Side-chain swaps in a minibinder against an HK97 gp10 family phage protein

The target is an HK97 gp10 family phage protein from Candidatus Woesearchaeota, possibly a single domain of it.

Target sequence: MVKITVISPDLARLGKKMSDLKDDGFKKEVHESIRKVLPVIHRDAYENCPKDTGILSASLNVGFEDETTGYIADGVFYGVFQEEGTRFIEPKHFMRNAVNKNFPRVENEVTASIKKKFNQ

Starting binder sequence: MKKILKKLKEFKKDFEERKKAYLESAKNPDKPYKDPETGKVYPMTPEVAETFIRNVKFVIKILDELIEIAEKKIAKQ

Computed backbone of the complex, before any changes:
Amino acid sequence: MVKITVISPDLARLGKKMSDLKDDGFKKEVHESIRKVLPVIHRDAYENCPKDTGILSASLNVGFEDETTGYIADGVFYGVFQEEGTRFIEPKHFMRNAVNKNFPRVENEVTASIKKKFNQ
Amino acid sequence: MKKILKKLKEFKKDFEERKKAYLESAKNPDKPYKDPETGKVYPMTPEVAETFIRNVKFVIKILDELIEIAEKKIAKQ
Repeated sequence: MVKITVISPDLARLGKKMSDLKDDGFKKEVHESIRKVLPVIHRDAYENCPKDTGILSASLNVGFEDETTGYIADGVFYGVFQEEGTRFIEPKHFMRNAVNKNFPRVENEVTASIKKKFNQ
Repeated sequence: MKKILKKLKEFKKDFEERKKAYLESAKNPDKPYKDPETGKVYPMTPEVAETFIRNVKFVIKILDELIEIAEKKIAKQ
């Protein structure tokens, strides 16, 4: 099983600092912006996931480990062999690549939301 | 708005210090990073360090944009 953290705690820390400064809505805006992008990351990982039996791809899930920590993970014991590779399996990195490829989308969503709320 | 601008600059300074700490911790990946505010310990593998550094740079970029907005509003007074 593999779990990849999408966001570090610093984005949540900013949301709290902004809420303390101006109002309490920034933390929620940060959380919702991450929530909007998690399905995009899931779809990317699903499309690039090996689909031999379909069990690995069907097990892929996204969510929040806590309010501030988004993740993507698989739900099967052999997912690590495909993601990270073995001596006999070339690493696919379908989850890592999905996170890295779509991180600019996270940036854009969060930035737009924070700027809009700051201007209100 | 001047009070808000001052706080935004203080926030940026705090995150710049965090960025410096992450960059330094990344040089020694065998030693875990301990967050000075929460005490939570993180393995600073190359993947975790890349995530932390990318995220703090992004936070600083957001703050730069907010600072610019605040400065423009003050200049219009």

Every structure and binding outcome described here is a computational prediction, not a measurement.

Step 1. The swap p.Val59Lys alters a residue in the binder's second helix that rests against target Asp10, Leu11 and Leu14. The variant underperforms the starting design by a wide margin in silico, so the start remains the running best. Lys59 keeps these neighbours and hydrogen-bonds to the Asp10 backbone, but a long, charged chain probably fits poorly in a snug site beside leucines.

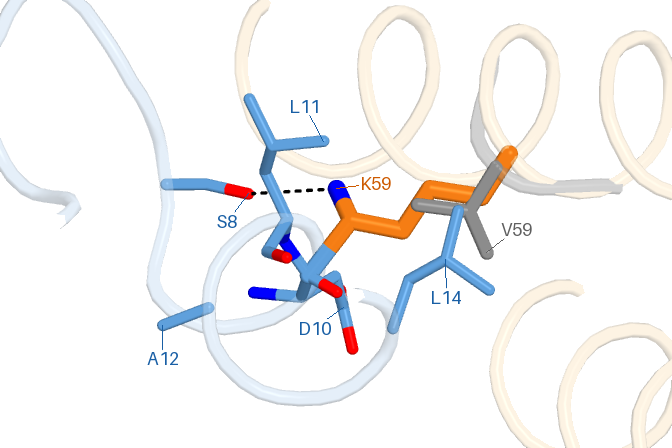
Binder p.Val59Lys beside target Asp10, Leu11 and Leu14, with the old side chain gray, the new one orange and target residues blue. Dashes in these pictures mark polar contacts in a single prediction; some don't hold up in repeat predictions, and the text doesn't count them.

Step 2. In the binder's first helix, p.Phe11Glu replaces a ring lying on target Lys17, Met18 and Leu21. In silico, the result is about level with the running best, and the swap is not kept. Glu11 touches only Lys17, whose salt bridge shifts from binder Asp14 to binder Glu37. The ring's hydrophobic contacts seem dispensable here.

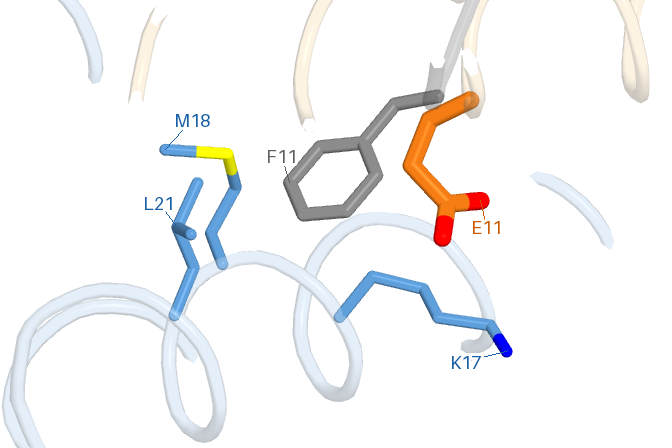
Binder p.Phe11Glu with target Lys17, Met18 and Leu21.

Step 3. Binder Glu37, a loop residue salt-bridged to target Arg13, is neutralized by p.Glu37Gln. The computed outcome is essentially unchanged, and Glu37 stays. Gln37 only grazes Arg13. Binder Asp35 also pairs with that arginine, which may make the loop's charge redundant.

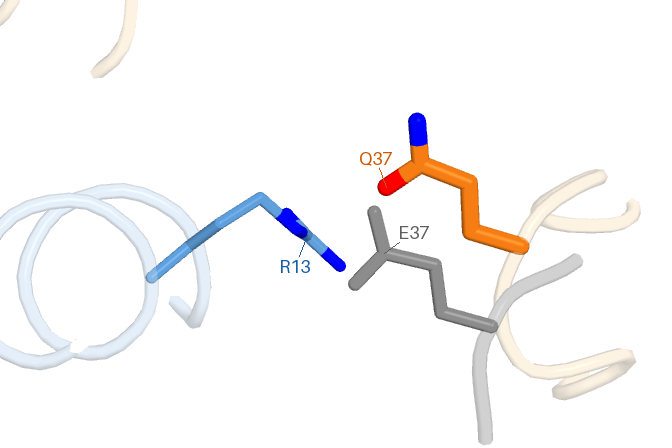
Binder p.Glu37Gln with target Arg13.

Step 4. The swap p.Phe52Leu shrinks a second-helix side chain that covers target Ser8 and Pro9. The variant matches the running best in silico and is set aside. Leu52 holds Pro9 but leaves Ser8, and binder Asp35 loses its bridge to target Arg13. A smaller hydrophobic group appears sufficient against the proline.

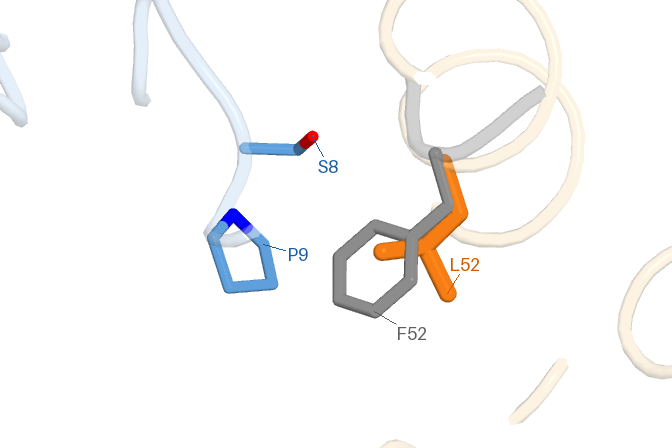
Binder p.Phe52Leu with target Ser8 and Pro9.

Step 5. Late in the second helix, p.Ala70Leu enlarges a residue that just brushes target Phe118. This design outperforms the running best in silico and takes its place. Leu70 makes no consistent target contact, so the cause may be indirect, perhaps altered packing between the binder's helices. Binder Ile62 now reaches target Phe26, binder Ile69 meets target Asn119, and binder Lys73 hydrogen-bonds to the Phe118 backbone, while binder Ile4 and Leu8 leave Phe118.

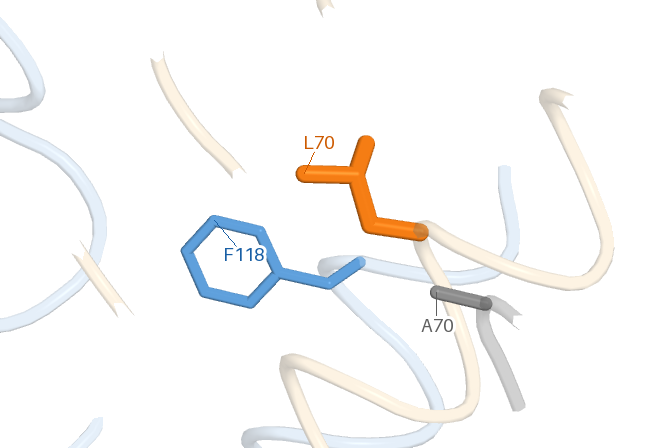
Binder p.Ala70Leu with target Phe118.

Step 6. The swap p.Asp14Glu lengthens a first-helix acid that, in the running best, scarcely reaches target Lys17. No clear difference emerges in silico, and Asp14 is retained. Glu14 does form a salt bridge with Lys17, but an exposed ion pair competes with water and may add little.

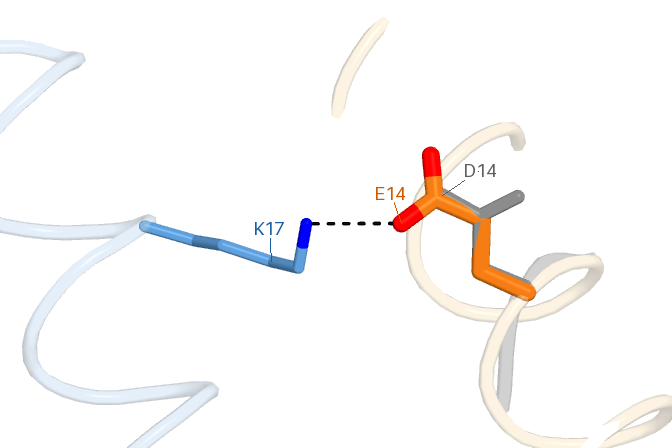
Binder p.Asp14Glu with target Lys17.

Step 7. Binder Lys73 lies against target Asn119 and hydrogen-bonds to the backbone of target Phe118 and Gln120; the swap is p.Lys73Ile. The variant underperforms heavily in silico and is discarded. Ile73 has no lasting target contact, and binder Ile69 parts from Asn119. The target's C-terminal end probably suits a long hydrogen-bond donor, a role isoleucine cannot fill.

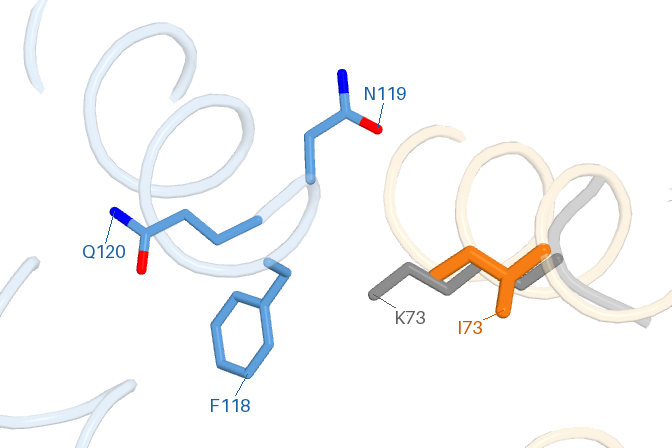
Binder p.Lys73Ile with target Phe118, Asn119 and Gln120.

Step 8. On the binder's second strand, p.Tyr42Trp replaces a ring in marginal contact with target Pro9. In silico it outperforms the running best, and Trp42 is carried forward alongside Leu70. The indole lies against target Pro9 and Thr69, its broader face plausibly covering surface that tyrosine misses. Binder Ile4 and Leu8 also settle on target Leu21, and Leu8 returns to target Phe118, so some benefit may come from a shifted pose.

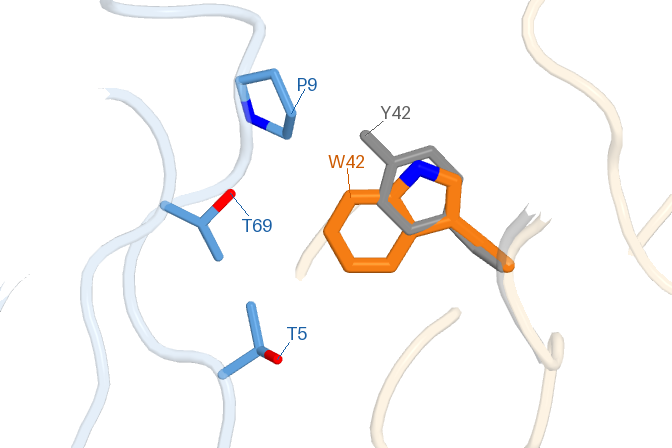
Binder p.Tyr42Trp with target Thr5, Pro9 and Thr69, the old binder overlaid on the new pose.

Step 9. The swap p.Asp35Phe removes a first-strand carboxylate that forms a salt bridge with target Arg13. Severe underperformance follows in silico, and Asp35 stays. Phe35 contacts target Pro9, binder Asp14 pairs with Arg13 instead, and binder Ile4 and Leu8 lose target Leu21. Since the bridge also disappears without penalty in step 4, the ring's bulk or the loss of local structure around the aspartate may matter more than the ion pair.

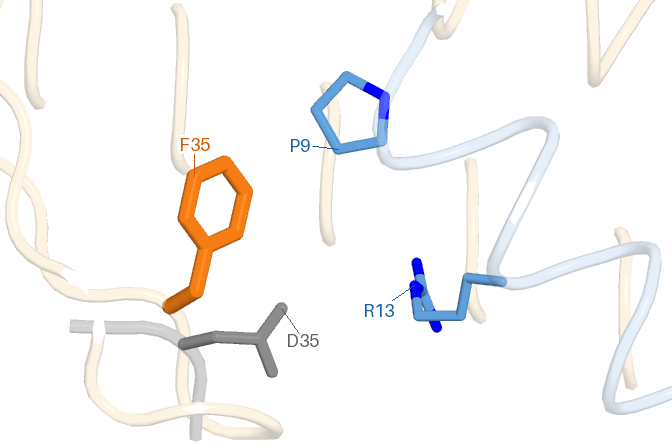
Binder p.Asp35Phe with target Pro9 and Arg13.

Step 10. Binder Leu8, in the first helix, nestles against target Met18, Leu21 and Phe118 before the swap p.Leu8Met. The methionine design underperforms the running best in silico and is dropped. Met8 retains only Met18, and binder Phe11 loses its own contact with that residue. Branched leucine likely fills this hydrophobic patch better than a flexible, linear chain.

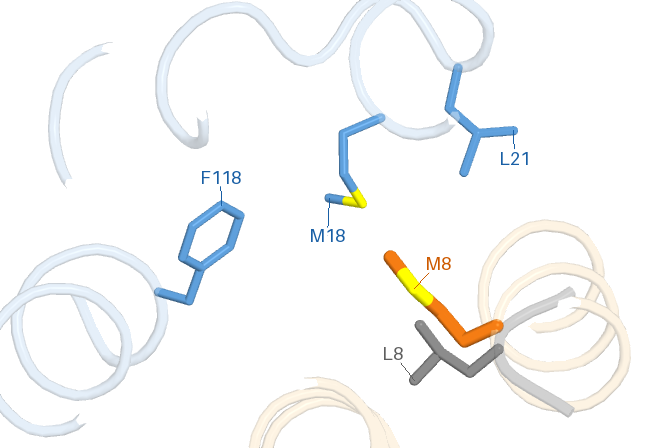
Binder p.Leu8Met with target Met18, Leu21 and Phe118.

Step 11. With p.Phe15Asn, a small amide replaces a first-helix ring spanning target Asp10, Arg13, Leu14 and Lys17. The two designs perform comparably in silico, so Phe15 remains. Asn15 merely skims Asp10, but binder Phe11 moves from target Met18 and Leu21 onto Arg13 and Leu14, which may compensate.

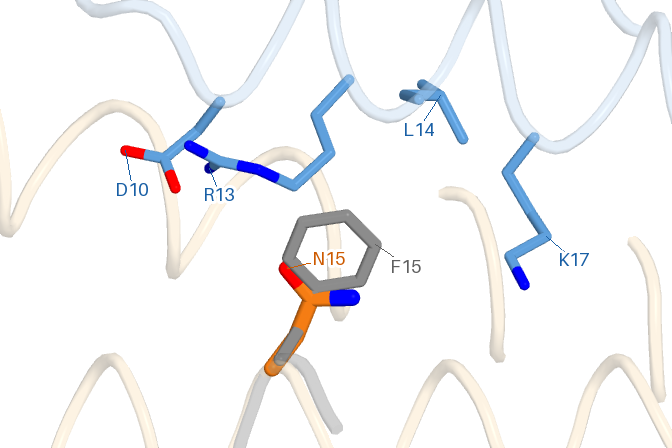
Binder p.Phe15Asn with target Asp10, Arg13, Leu14 and Lys17.

Step 12. The swap p.Asp14Glu recurs, now in the design carrying Trp42, where binder Asp14 already forms a salt bridge with target Lys17. Here it outperforms the running best in silico, and Glu14 joins Trp42 and Leu70. The bridge persists, while binder Ile4 and Leu8 release target Leu21. The longer acid may pair more comfortably in this pose, but the contacts do not explain the difference from step 6.

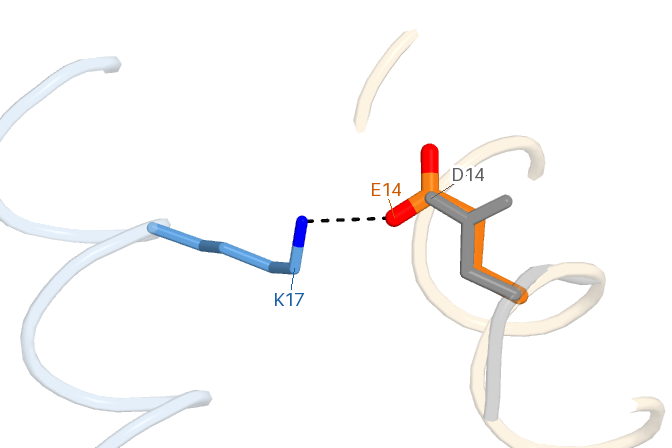
Binder p.Asp14Glu in the Trp42 design, with target Lys17.

Step 13. The swap p.Phe11Trp expands the binder ring that sits on target Lys17, Met18 and Leu21. The running best far outperforms this variant in silico and stands. Trp11 adds target Leu14, but binder Leu8 loses Met18, and binder Lys40 and Thr51 lose their links to target Asp66 and Thr5, respectively. Because glutamate is tolerated in step 2, crowding is the likelier problem.

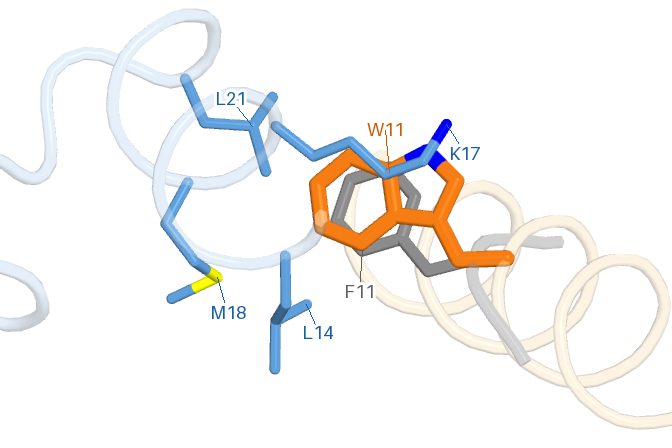
Binder p.Phe11Trp with target Leu14, Lys17, Met18 and Leu21.

Step 14. Midway along the second helix, p.Phe58Leu trims a side chain touching target Leu11, Glu107 and Val110. Performance in silico holds roughly steady, and the swap is not adopted. Leu58 keeps Leu11 and Glu107 but not Val110, while binder Ile62 picks up target Thr111. Aromatic character seems unnecessary here.

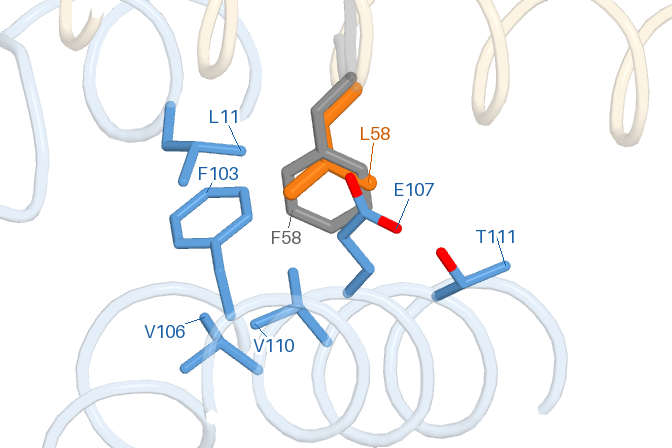
Binder p.Phe58Leu with target Leu11, Glu107, Val110 and nearby residues.

Step 15. Binder Ile62 sits between target Leu14 and Ile114, and p.Ile62Trp introduces a much larger group. The design underperforms markedly in silico and is rejected. Trp62 additionally reaches target Met18 and Phe26, yet binder Leu8 leaves target Phe118, and the links from binder Lys40 to target Asp66 and from binder Thr51 to target Thr5 break. The indole probably wedges the partners out of register.

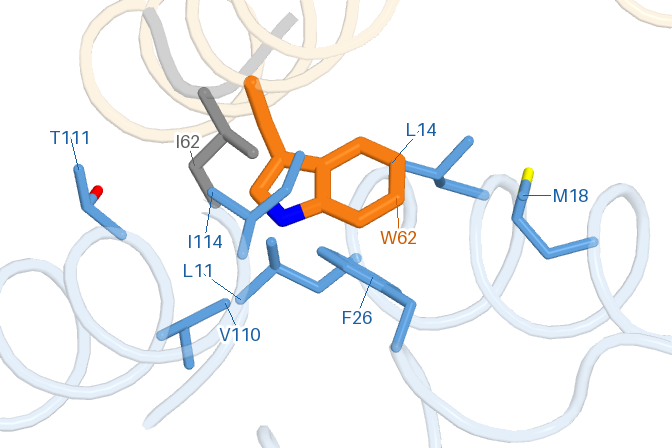
Binder p.Ile62Trp with target Leu14, Met18, Phe26, Ile114 and nearby residues.

Step 16. The swap p.Arg54His shortens a second-helix residue that hydrogen-bonds to target Asn100 and lies across target Phe103. In silico, the variant strongly underperforms the running best, and Arg54 is kept. His54 gives up both partners and hydrogen-bonds to target Glu107. It likely lacks the reach to cover the aromatic ring and engage the asparagine together.

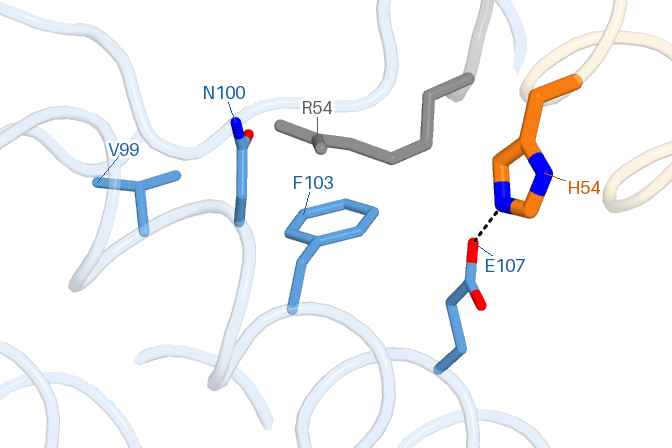
Binder p.Arg54His with target Asn100, Phe103 and Glu107.

Step 17. Binder Lys61, also in the second helix, has no persistent target contact, and p.Lys61Phe makes it aromatic. A large underperformance results in silico, leaving the running best unchanged. Phe61 meets target Thr111, while binder Leu8, Lys40 and Trp42 lose target Phe118, Asp66 and Pro9, respectively. A ring at this polar rim may tilt the binder, and the lost charge near target Glu107 could also matter.

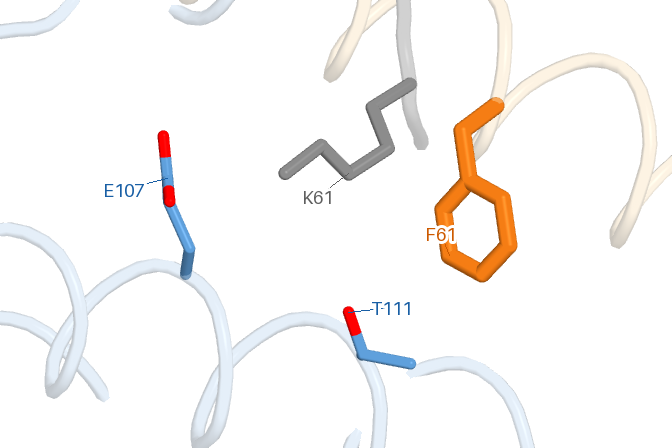
Binder p.Lys61Phe with target Glu107 and Thr111.

Step 18. The swap p.Val59Phe puts a ring where binder valine meets target Asp10, Leu11 and Leu14. It underperforms the running best by a long way in silico and is not retained. Phe59 touches the same residues, but binder Phe58 loses Leu11 and binder Leu8 loses target Phe118. Together with step 1, this suggests too little room for a larger side chain, whether charged or hydrophobic.

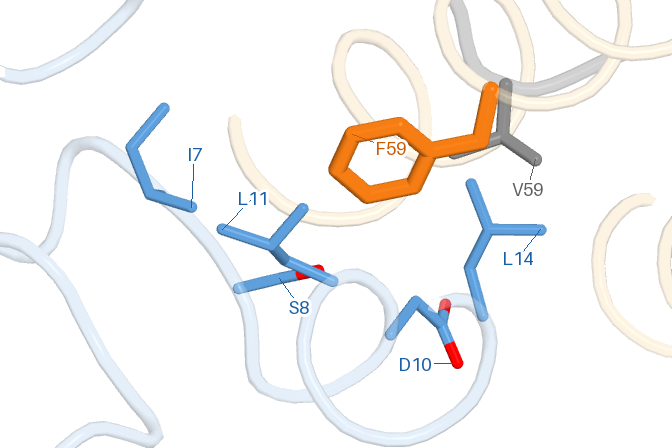
Binder p.Val59Phe with target Asp10, Leu11, Leu14 and nearby residues.

Step 19. Binder Glu65 lies along target Lys115 and forms a salt bridge with it; the swap is p.Glu65Thr. The threonine variant underperforms in silico, so Glu65 stays. Thr65 still touches Lys115 but cannot pair with its charge. That loss, perhaps with threonine's lower helix propensity, is a plausible cause.

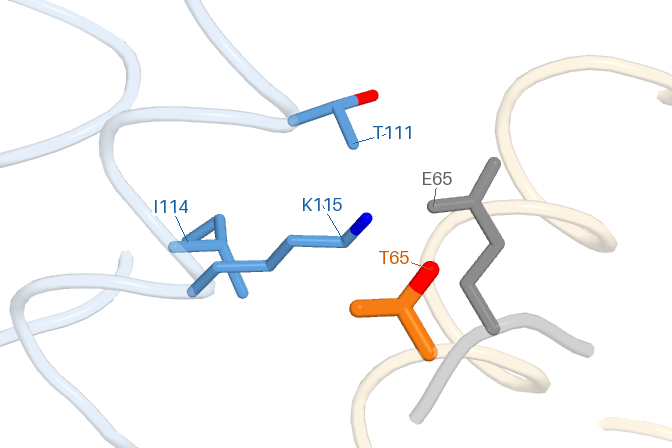
Binder p.Glu65Thr with target Thr111, Ile114 and Lys115.

The best design overall is that of step 12, combining p.Asp14Glu, p.Tyr42Trp and p.Ala70Leu. It far outperforms the starting binder in silico, and its interface is predicted with confidence.

Final binder sequence: MKKILKKLKEFKKEFEERKKAYLESAKNPDKPYKDPETGKVWPMTPEVAETFIRNVKFVIKILDELIEILEKKIAKQ

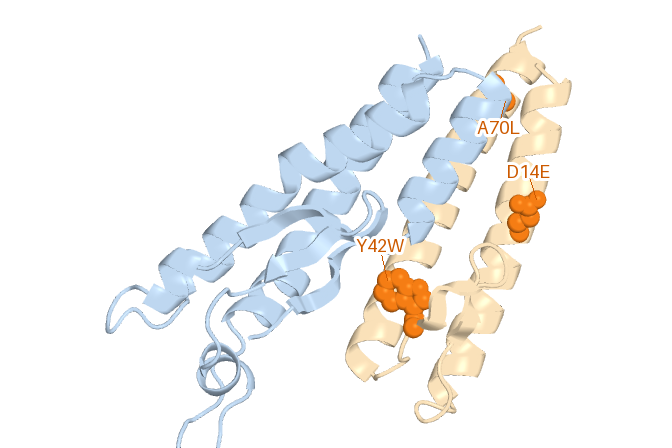
The final complex, with the target pale blue, the binder pale orange and side chains that differ from the start as orange spheres.

The predictions favor a closely fitted hydrophobic centre against target Leu11, Leu14, Met18, Ile114 and Phe118. Binder Val59, Ile62 and Leu8 each do better than the replacements tried, and the untested Leu63 and Leu66 complete this surface. Leucine is preferred to alanine at binder position 70, which touches target Phe118 in the final model. Tryptophan is favored at binder position 42, beside target Pro9, while positions 52 and 58 accept phenylalanine or leucine.

Around this centre, the models favor polar side chains that reach their partners: binder Arg54 at target Asn100 and Phe103, binder Lys73 at target Asn119, binder Glu65 at target Lys115 and, in the Trp42 design, binder Glu14 at target Lys17. Binder Asp35, facing target Arg13, is worth retaining, whereas the charge of binder Glu37 appears optional. The final model also has binder Thr51 and Asn55 hydrogen-bonding to the backbone of the target's N-terminal segment, and binder Lys40 pairing with target Asp66, though none is tested by a swap.

The predictions disfavor added bulk at binder positions 11, 59 and 62, phenylalanine at 35 and 61, and the shorter side chains tried at 54, 65 and 73. A residue that touches more of the target is not necessarily predicted to bind better, since its gains can come with losses elsewhere in the interface.